The target is Rnk, an RNA polymerase-binding protein from Adhaeribacter.

Target sequence: MNTIYLTEEDYRQLVNLIQTQPKKEDLLPAYIRLRTELKRAKRVPSEAIPPEVVTMNSRVRVLEKKSGSEMEISVVFPHEADFNAGKISVLSPIGMAILGSREGEEVVWTAPYCKFIYRILEVKYQPEAAASLDFH

Starting minibinder sequence: MEEEREEIRRALEEEKREFLRERSGFFTKRYLRILGAMFDRVIEALMEMEEALSLEEAREMMEEFIEWFFRNGLM

Folding the sequences together gives this model.
């Protein structure tokens, strides 16, 4: 298992997500899995997160190894999800698999009857890196 | 056995195409291709199973994947 990294802010917001909402029964397995990921994550201050780490609202390019399909997606909070725009909920198997991982890493997510392996090709936009440019 | 497997493959591919067609106005062409590639991976996995599948069983498994995908993939 790869070590995953979360900013303190993202960690806090994800804990809040689990504690306050939502009530949909079909999301319960996703909340259980997210809680597990949060327990194992290394937390870092936002100013210290490496720019190649996938954070909340990062835009990333990924490659599915077996098919050779590439896509550009962002990991977002559920209310911002828009699959057509490539905005993938952190509660989805895809979003949860890539959050906290780095460029060059391979991550695995599982669907019924099939396992997908994605390689993180590039973090094209990381909010934390963009924000650090404003300090100078 | 081989004929049944090929008939099952064609049925699953038709179900995939119908699913994508019904949603062509909702998804961009790029995302429809990505979804299609995901469905192709599932179809391949089902055809590689050691157990013999009936056509009905294969359709049920494909529908289970579709339901799972939207419950988990579009939220």
């Amino acid at each position: 298992m790869n070590t995953i990294y979360l900013t303190e802010e993202d960690y806090r917001q994800l804990v809040n997500l689990i504690q306050t909402q939502p009530k949909k029964e079909d999301l319960l397995p996703a909340y259980i899995r997210l809680r597990t990921e949060l327990k194992r994550a290394k937390r870092v201050p936002s100013e210290a997160i490496p720019p190649e780490v996938v954070t909340m609202n990062s835009r990333v390019r990924v490659l599915e190894k077996k098919s050779g399909s590439e896509m550009e997606i962002s990991v977002v909070f559920p209310h911002e999800a828009d699959f057509n725009a490539g905005k993938i909920s952190v509660l989805s198997p895809i979003g949860m698999a890539i959050l906290g991982s780095r460029e060059g890493e391979e991550v695995v997510w599982t669907a019924p009857y099939c396992k997908f392996i994605y390689r993180i090709l590039e973090v094209k936009y990381q909010p934390e890196a963009a924000a650090s440019l404003d300090f100078h | 056995m081989e004929e049944e497997r090929e008939e099952i493959r064609r049925a699953l591919e038709e179900e995939k195409r119908e699913f994508l067609r019904e949603r062509s106005g909702f998804f961009t062409k790029r995302y429809l291709r990505i979804l299609g590639a995901m469905f192709d991976r599932v179809i391949e996995a089902l055809m590689e199973m050691e157990e013999a599948l009936s056509l009905e069983e294969a359709r049920e498994m494909m529908e289970e994947f579709i339901e799972w995908f939207f419950r988990n993939g579009l939220m």

All structures and outcomes described here are computed predictions, and none comes from an experiment.

## Candidate 1: A45Q, M61L, E64Y

All three swaps sit around the target's Tyr113. The binder's Ala45, in helix 2, grazes it, while Met61 and Glu64 in helix 3 pack against it, Glu64 adding a hydrogen bond.

The candidate is predicted to bind worse, so the starting design remains the parent, the best design so far and the base for the next swaps. Gln45 still only grazes the tyrosine, Leu61 loses steady contact, and Tyr64 shifts to target Pro112. A looser hold on Tyr113 is the likely cost.

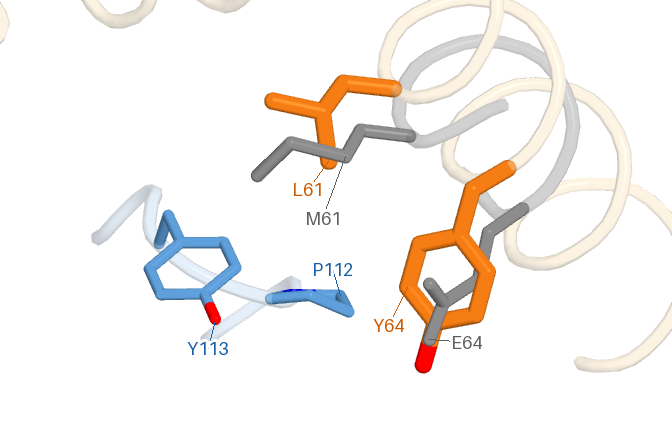
E64Y and M61L beside target Pro112 and Tyr113, with old side chains in gray, new ones in orange and target residues in blue. Here and below, any dashes link polar atoms that lie close in one sampled model; the discussion ignores those that don't recur across predictions.

## Candidate 2: F27Y, W68F

Binder Phe27, in the loop after helix 1, brushes target Phe83 and Asn84. Trp68, in helix 3, lies across target Pro93 and the stretch from Trp109 to Pro112.

Predicted binding is about the same, and the parent stays. Tyr27 settles against Phe83. Phe68 gives up target Trp109 and Thr110, but binder Phe69 picks up Trp109 and binder Glu64 reaches Pro112, so neighbors may compensate for the smaller ring.

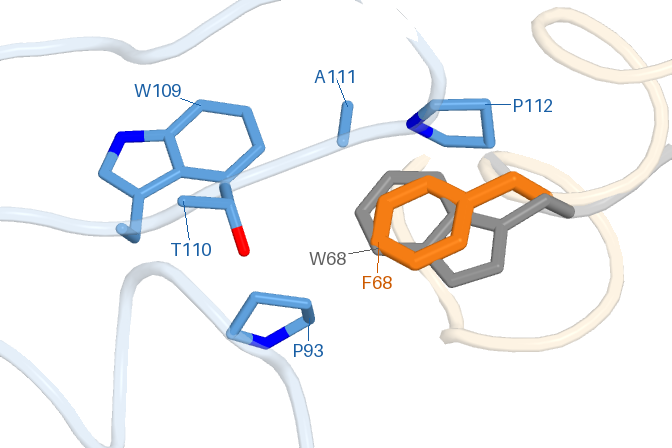
W68F with target Pro93, Trp109, Thr110, Ala111 and Pro112.

## Candidate 3: F27T, T28S, L35M, M61A

Next to the lightly engaged Phe27, binder Thr28 rests on target Asn84 and hydrogen-bonds to it through its own backbone. Leu35 in helix 2 has no steady partner, and Met61 meets target Tyr113.

The modelled interaction hardly changes, so these swaps are dropped. Thr27 packs against Asn84, Met35 reaches target Phe83, and even the small Ala61 touches Tyr113. Ser28 keeps the backbone bond, which seems not to require threonine.

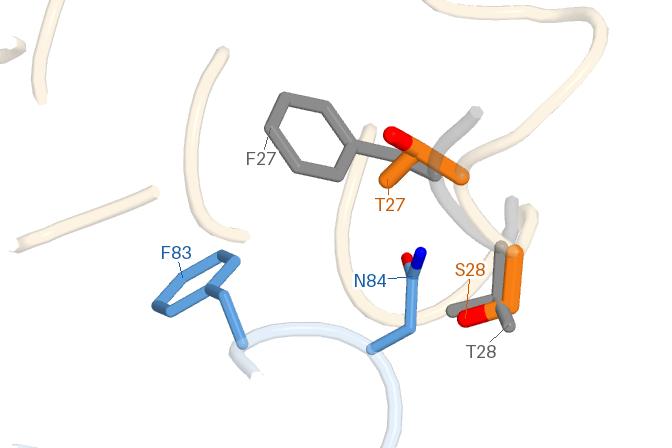
T28S and F27T near target Phe83 and Asn84.

## Candidate 4: F27L, L35M, L46I

In the parent, Phe27 skims target Phe83 and Asn84, Leu35 makes no lasting contact, and Leu46 in helix 2 leans on target Tyr113.

The candidate is predicted to bind about as well as the parent, which is kept. Leu27 packs against Phe83 and Asn84, and Met35 against Phe83, but Ile46 lets go of Tyr113. Gains at one end of the interface may offset a loss at the other.

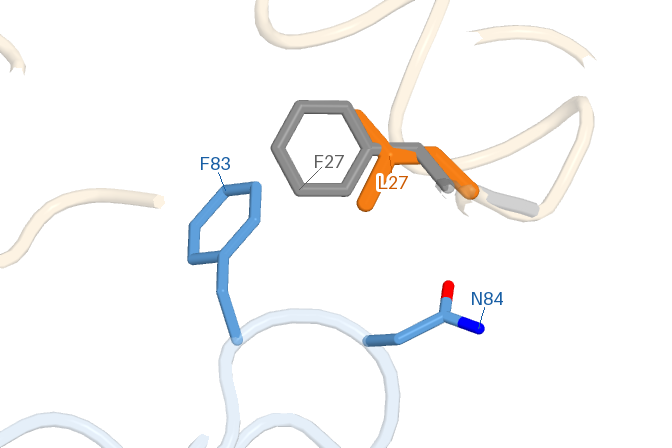
F27L next to target Phe83 and Asn84.

## Candidate 5: F27L, R41Y, E64D

The Phe27 swap now comes with changes at two charged positions. Binder Arg41, in helix 2, forms a salt bridge with the target's Glu64, hydrogen-bonds to the backbone of target Lys115, and packs against target Lys66, Cys114 and Phe116. The binder's own Glu64 bonds to target Tyr113.

The modelled interaction gets far weaker, and the swaps are discarded. The binder cannot be placed reliably, so its new contacts are unknown. Tyrosine cannot form the salt bridge, and aspartate may be too short to reach Tyr113. Either could contribute.

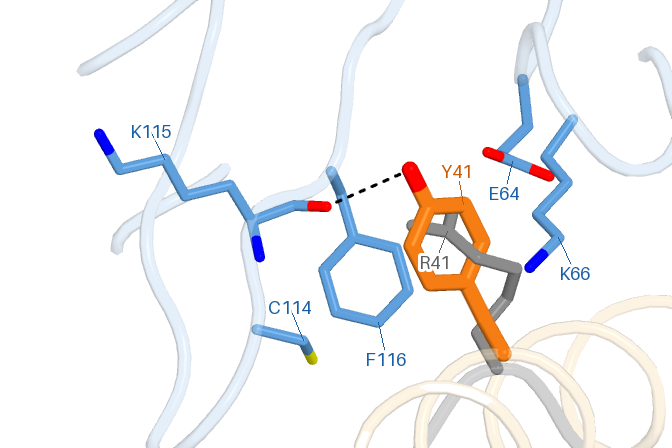
R41Y among target Glu64, Lys66, Cys114, Lys115 and Phe116.

## Candidate 6: M61L, L74A

These swaps lie far apart on helix 3, where Met61 touches target Tyr113 and Leu74 touches target Phe83.

Together they are predicted to destabilize the complex greatly, and the parent stands. No dependable binding arrangement emerges. Trimming Leu74 plausibly removes nonpolar cover from Phe83, though M61L, which lost its contact in candidate 1, may share the blame.

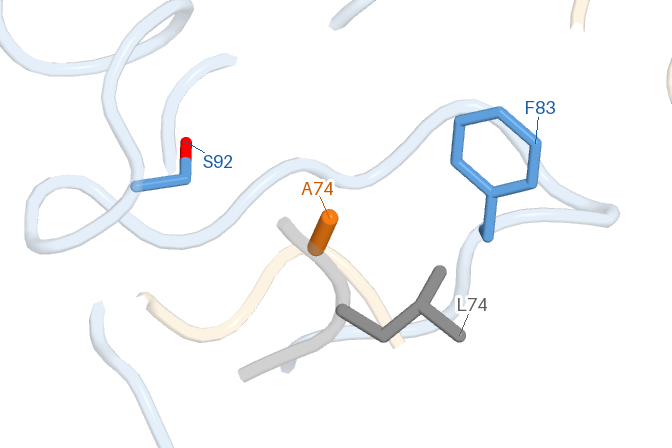
L74A with target Phe83 and Ser92.

## Candidate 7: V42E, F65Y

Binder Val42, in helix 2, just reaches target Cys114, and Phe65, in helix 3, sits against target Ala111.

This pair is predicted to bind far worse and is set aside. With the binder's position uncertain, only chemistry offers a reason: both swaps bring polar groups toward a largely nonpolar patch, where a carboxylate or hydroxyl could shed water without finding a partner.

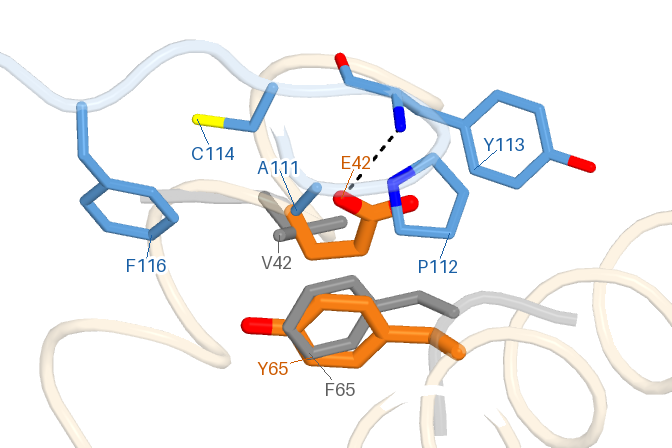
F65Y and V42E by target Ala111, Pro112, Tyr113, Cys114 and Phe116.

## Candidate 8: F26L, L46I, W68I

The backbone of Phe26, in helix 1, hydrogen-bonds to target Asn84. Binder Leu46 contacts target Tyr113, and Trp68 covers the patch around target Pro93 and Trp109.

Predicted binding falls sharply, leaving the parent in place and no trustworthy contacts to inspect. Phenylalanine was tolerated at position 68 and L46I appeared in a neutral candidate, so suspicion falls on the missing ring at 68, although F26L could matter too.

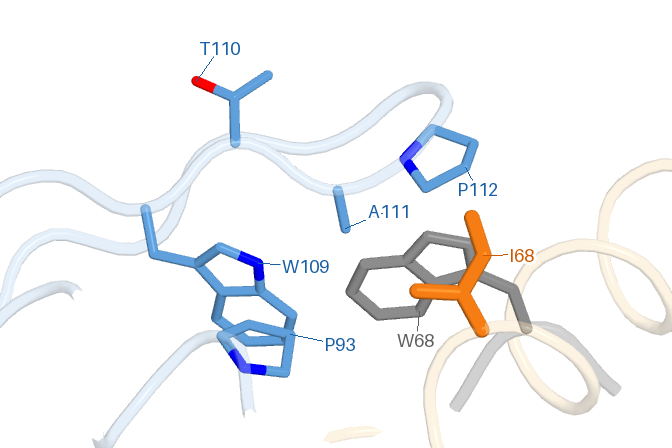
W68I against target Pro93 and Trp109 through Pro112.

## Candidate 9: R30F, F69V, R71S

Arg30, in helix 2, lightly touches target Glu70, Met71 and Glu72. In helix 3, Phe69 has no steady target contact and Arg71 lies against target Asp26.

The modelled interaction gets weaker, so nothing carries forward. Phe30 gains packing on target Met71 and Ile73, Val69 remains unengaged, and Ser71 only grazes target Asp26 and Leu27. Removing two positive charges near acidic target residues may cost more than the new packing returns.

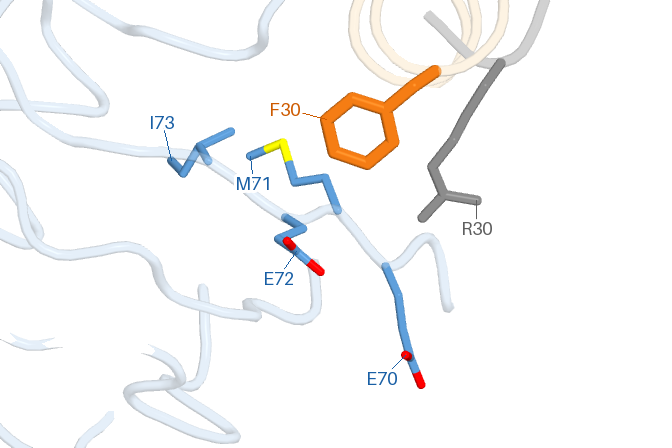
R30F alongside target Glu70, Met71, Glu72 and Ile73.

## Candidate 10: M61L, W68L, R71H

Three helix 3 residues change: Met61 at target Tyr113, Trp68 on the target's Pro93 patch, and Arg71 at target Asp26.

The result is predicted to bind much worse, and the parent is retained. No reliable placement is found. Like isoleucine, leucine at 68 lacks a flat face to lay against the target's prolines, but both accompanying positions also changed in earlier losing candidates, so the cause stays open.

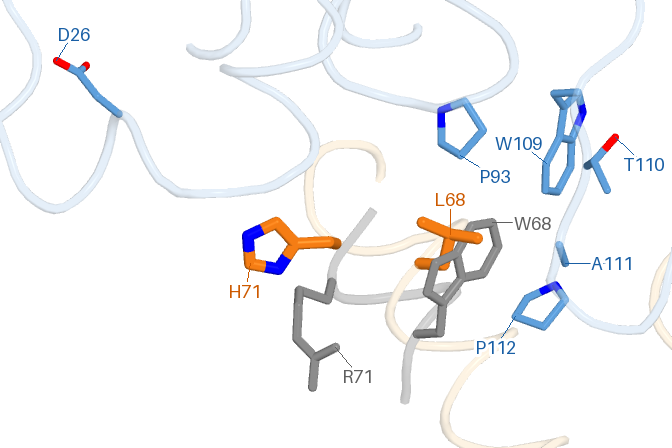
W68L and R71H with target Asp26, Pro93 and Trp109 through Pro112.

## Candidate 11: M38V, A45L, F65L

Met38, in the middle of helix 2, packs against target Trp109 and Phe116. Binder Ala45 skims target Tyr113, and Phe65 rests on target Ala111.

These swaps are predicted to destabilize the complex severely and are not kept. The bound geometry is too uncertain to read. Valine may fall short of the aromatic pair, Leu45 may crowd its site, and Leu65 may fit less well than a ring.

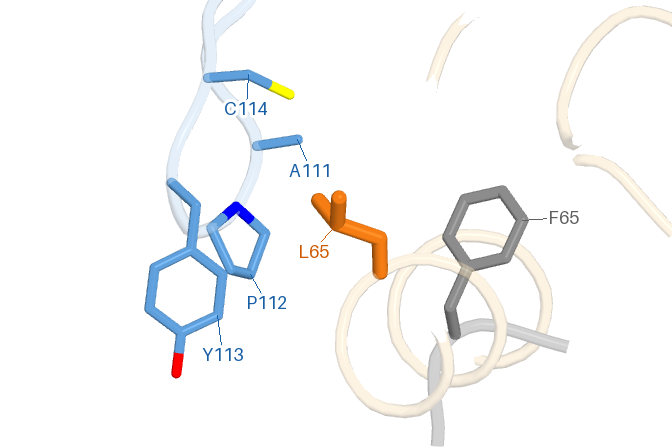
F65L near target Ala111, Pro112, Tyr113 and Cys114.

## Candidate 12: A37L, M38L, R71G, N72Q

In helix 2, Ala37 brushes target Ser67 and Ser69, while Met38 meets target Trp109 and Phe116. In helix 3, Arg71 contacts target Asp26 and Asn72 contacts target Pro93.

The candidate is predicted to bind worse, so the parent holds. Leu38 and Gln72 keep their predecessors' partners and Leu37 barely reaches Ser69, but Gly71 loses Asp26. That loss, along with glycine's tendency to loosen helices, is a plausible explanation.

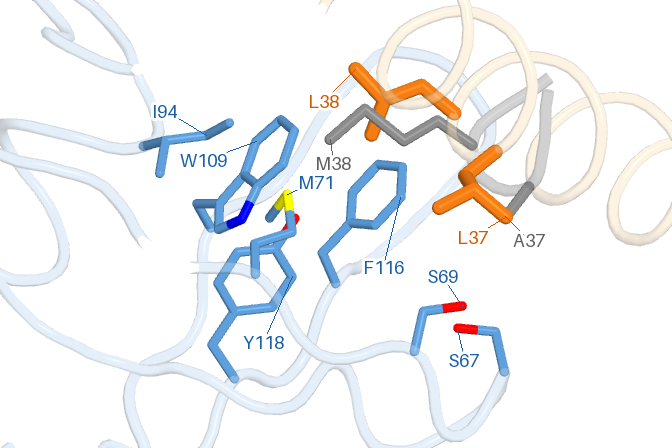
M38L and A37L with target Ser67, Ser69, Trp109, Phe116 and their neighbors.

## Candidate 13: F27L, A45S

Both binder residues make only glancing contact, Phe27 with target Phe83 and Asn84, and Ala45 with target Tyr113.

The modelled interaction gets stronger, and this candidate becomes the parent. Leu27 packs against Phe83, while Ser45 hydrogen-bonds to the backbone of Tyr113 and touches target Cys114. Serine seems to suit the spot by offering a hydroxyl with little bulk, unlike the glutamine and leucine tried earlier. Neither swap is tested alone, however.

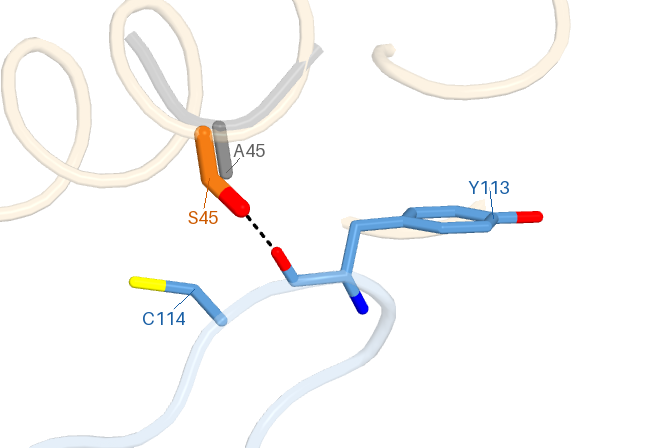
A45S beside target Tyr113 and Cys114.

## Candidate 14: I34V, G36A, M38W, G73I

In helix 2, Ile34 touches target Met71, and Met38 touches target Trp109 and Phe116. Gly36 in the same helix and Gly73 in helix 3 have no steady target partners.

The set is predicted to stabilize the complex, and all four swaps carry forward. Trp38 keeps methionine's partners, adds target Met71, Phe83 and Ile94, and hydrogen-bonds to target Tyr118. Ile73 also reaches Phe83 and Ile94, and Val34 stays on Met71. Elsewhere, binder Tyr31 gains Met71 and a hydrogen bond to target Arg59, and Leu27 gains target Asn84, while binder Thr28, Val42 and Asn72 lose packing.

Tryptophan probably fills a hydrophobic hollow that methionine, leucine and valine cannot. Replacing two glycines may also steady the helices, so the credit belongs to the set.

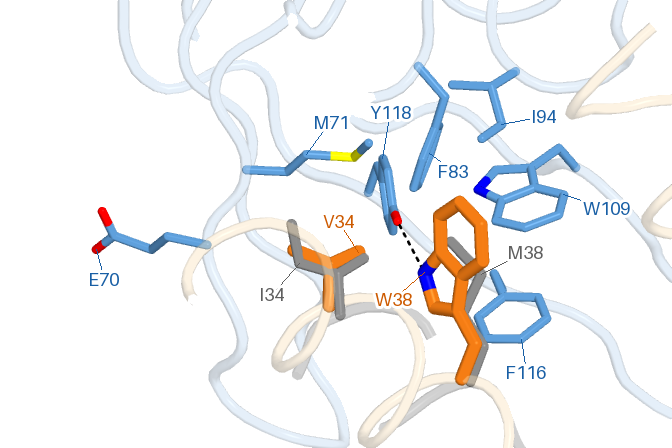
M38W and I34V amid target Glu70, Met71, Phe83, Ile94, Trp109, Phe116 and Tyr118.

## Candidate 15: F26K, Y31Q, F69L

Binder Phe26 bonds through its backbone to target Asn84, and Phe69 has no lasting target contact. Tyr31, early in helix 2, hydrogen-bonds to target Arg59 and the Glu72 backbone, and packs against target Met71 and Phe83 through Gly86.

This candidate is predicted to bind better and takes over as parent. Gln31 hydrogen-bonds to the Phe83 backbone and packs against Phe83 and Asn84. Lys26 keeps the backbone bond, and Leu69 stays unengaged. Binder Asn72 regains target Pro93, while Trp38 loses Phe83. Glutamine's bond may be better placed, but with so much given up, the contacts do not clearly explain the gain.

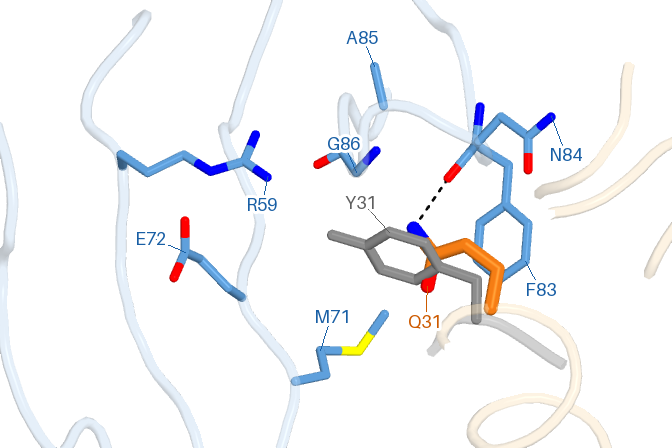
Y31Q with target Arg59, Met71, Glu72 and Phe83 through Gly86.

## Candidate 16: T28L, L53P, W68F

Binder Thr28 now holds target Asn84 only by its backbone bond. Leu53, in the loop between helices 2 and 3, has no steady target contact, and Trp68 covers target Pro93, Trp109, Ala111 and Pro112.

With these swaps the modelled interaction strengthens, giving a new parent. Leu28 keeps the bond and adds packing on Asn84, Phe68 retains tryptophan's partners, and binder Trp38 recovers target Phe83. Pro53 stays off the target but may stiffen its loop. Since W68F was part of a neutral candidate earlier, the other swaps or the changed surroundings may account for the improvement.

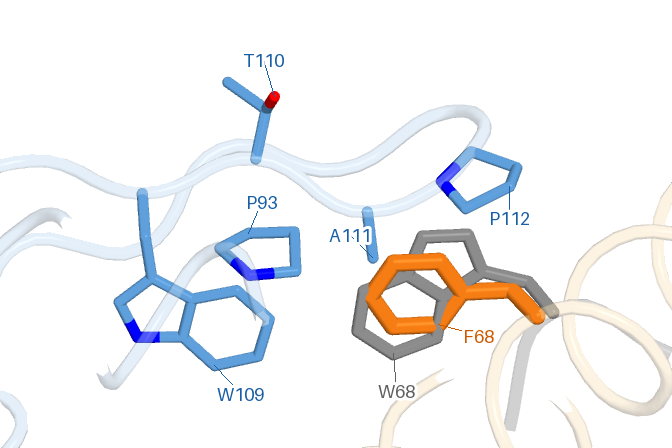
W68F over target Pro93 and Trp109 through Pro112.

## Candidate 17: Q31V, E64W, L74K

Binder Gln31 bonds to the backbone of target Phe83 and packs against that residue and Asn84. Binder Glu64 lies on target Pro112 and Tyr113, hydrogen-bonding to the latter, and Leu74 rests on Phe83.

The candidate is predicted to bind far worse, and the parent stays. Val31 keeps the packing without the bond, Trp64 holds only Pro112, and Lys74 has no steady partner. Other binder residues suffer too: Leu27 leaves Phe83, Arg41 stops packing against target Glu64, and Ser45 loses its bond to Tyr113. The likely cause is that both ends of the interface loosen at once.

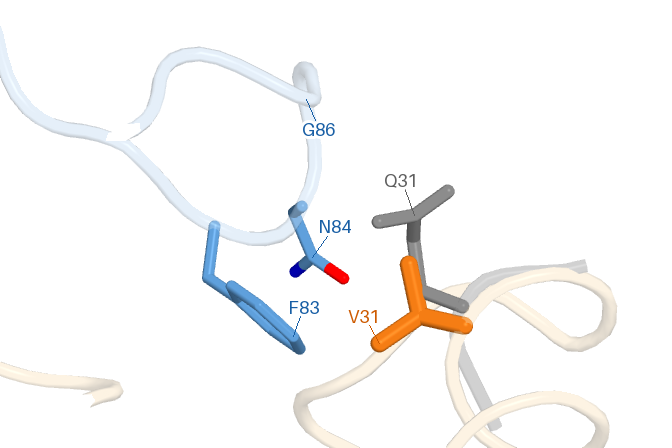
Q31V next to target Phe83, Asn84 and Gly86.

## What the predictions favor

The best design is candidate 16, which combines the swaps of candidates 13 through 16 and is predicted to bind far better than the start, with a confidently modelled interface.

Final sequence: MEEEREEIRRALEEEKREFLRERSGKLLKRQLRVLAAWFDRVIESLMEMEEAPSLEEAREMMEEFIEFLFRNILM

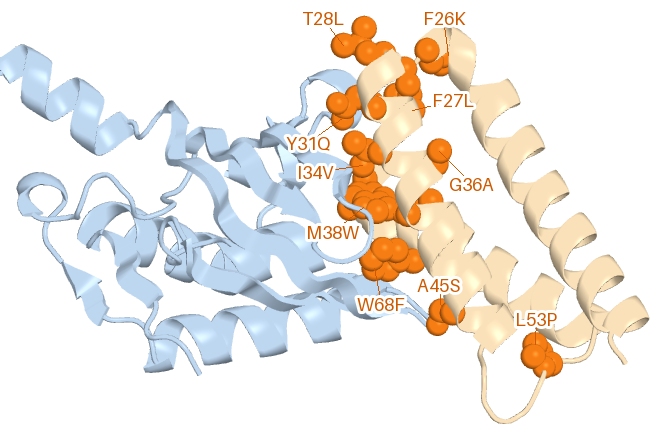
The final complex, with the target in pale blue, the binder in pale orange and side chains that differ from the start as orange spheres.

Because swaps always came in groups, preferences at single positions are inferences. At the center, the predictions favor aromatic side chains on the binder: tryptophan at 38 to fill the hollow by target Trp109 and Phe116 and bond to Tyr118, phenylalanine at 65 against target Ala111, and phenylalanine or tryptophan at 68 over target Pro93 and Pro112.

Around target Phe83 and Asn84, they favor nonpolar binder residues at 27, 28, 35, 73 and 74, with hydrogen bonds from Gln31 and the backbone of residue 28. At the other end, target Tyr113 is held by packing from binder Leu46 and Met61 and by hydrogen bonds from binder Ser45 and Glu64. Nearby, binder Arg41 supplies the salt bridge to the target's Glu64.

The changes to avoid are those that accompany weaker predicted binding: an aliphatic residue at 68, a small or charged one at 74, added polarity at 42 and 65, bulk at 45, leucine at 61, and replacement of the binder's Arg41, Glu64 or Arg71.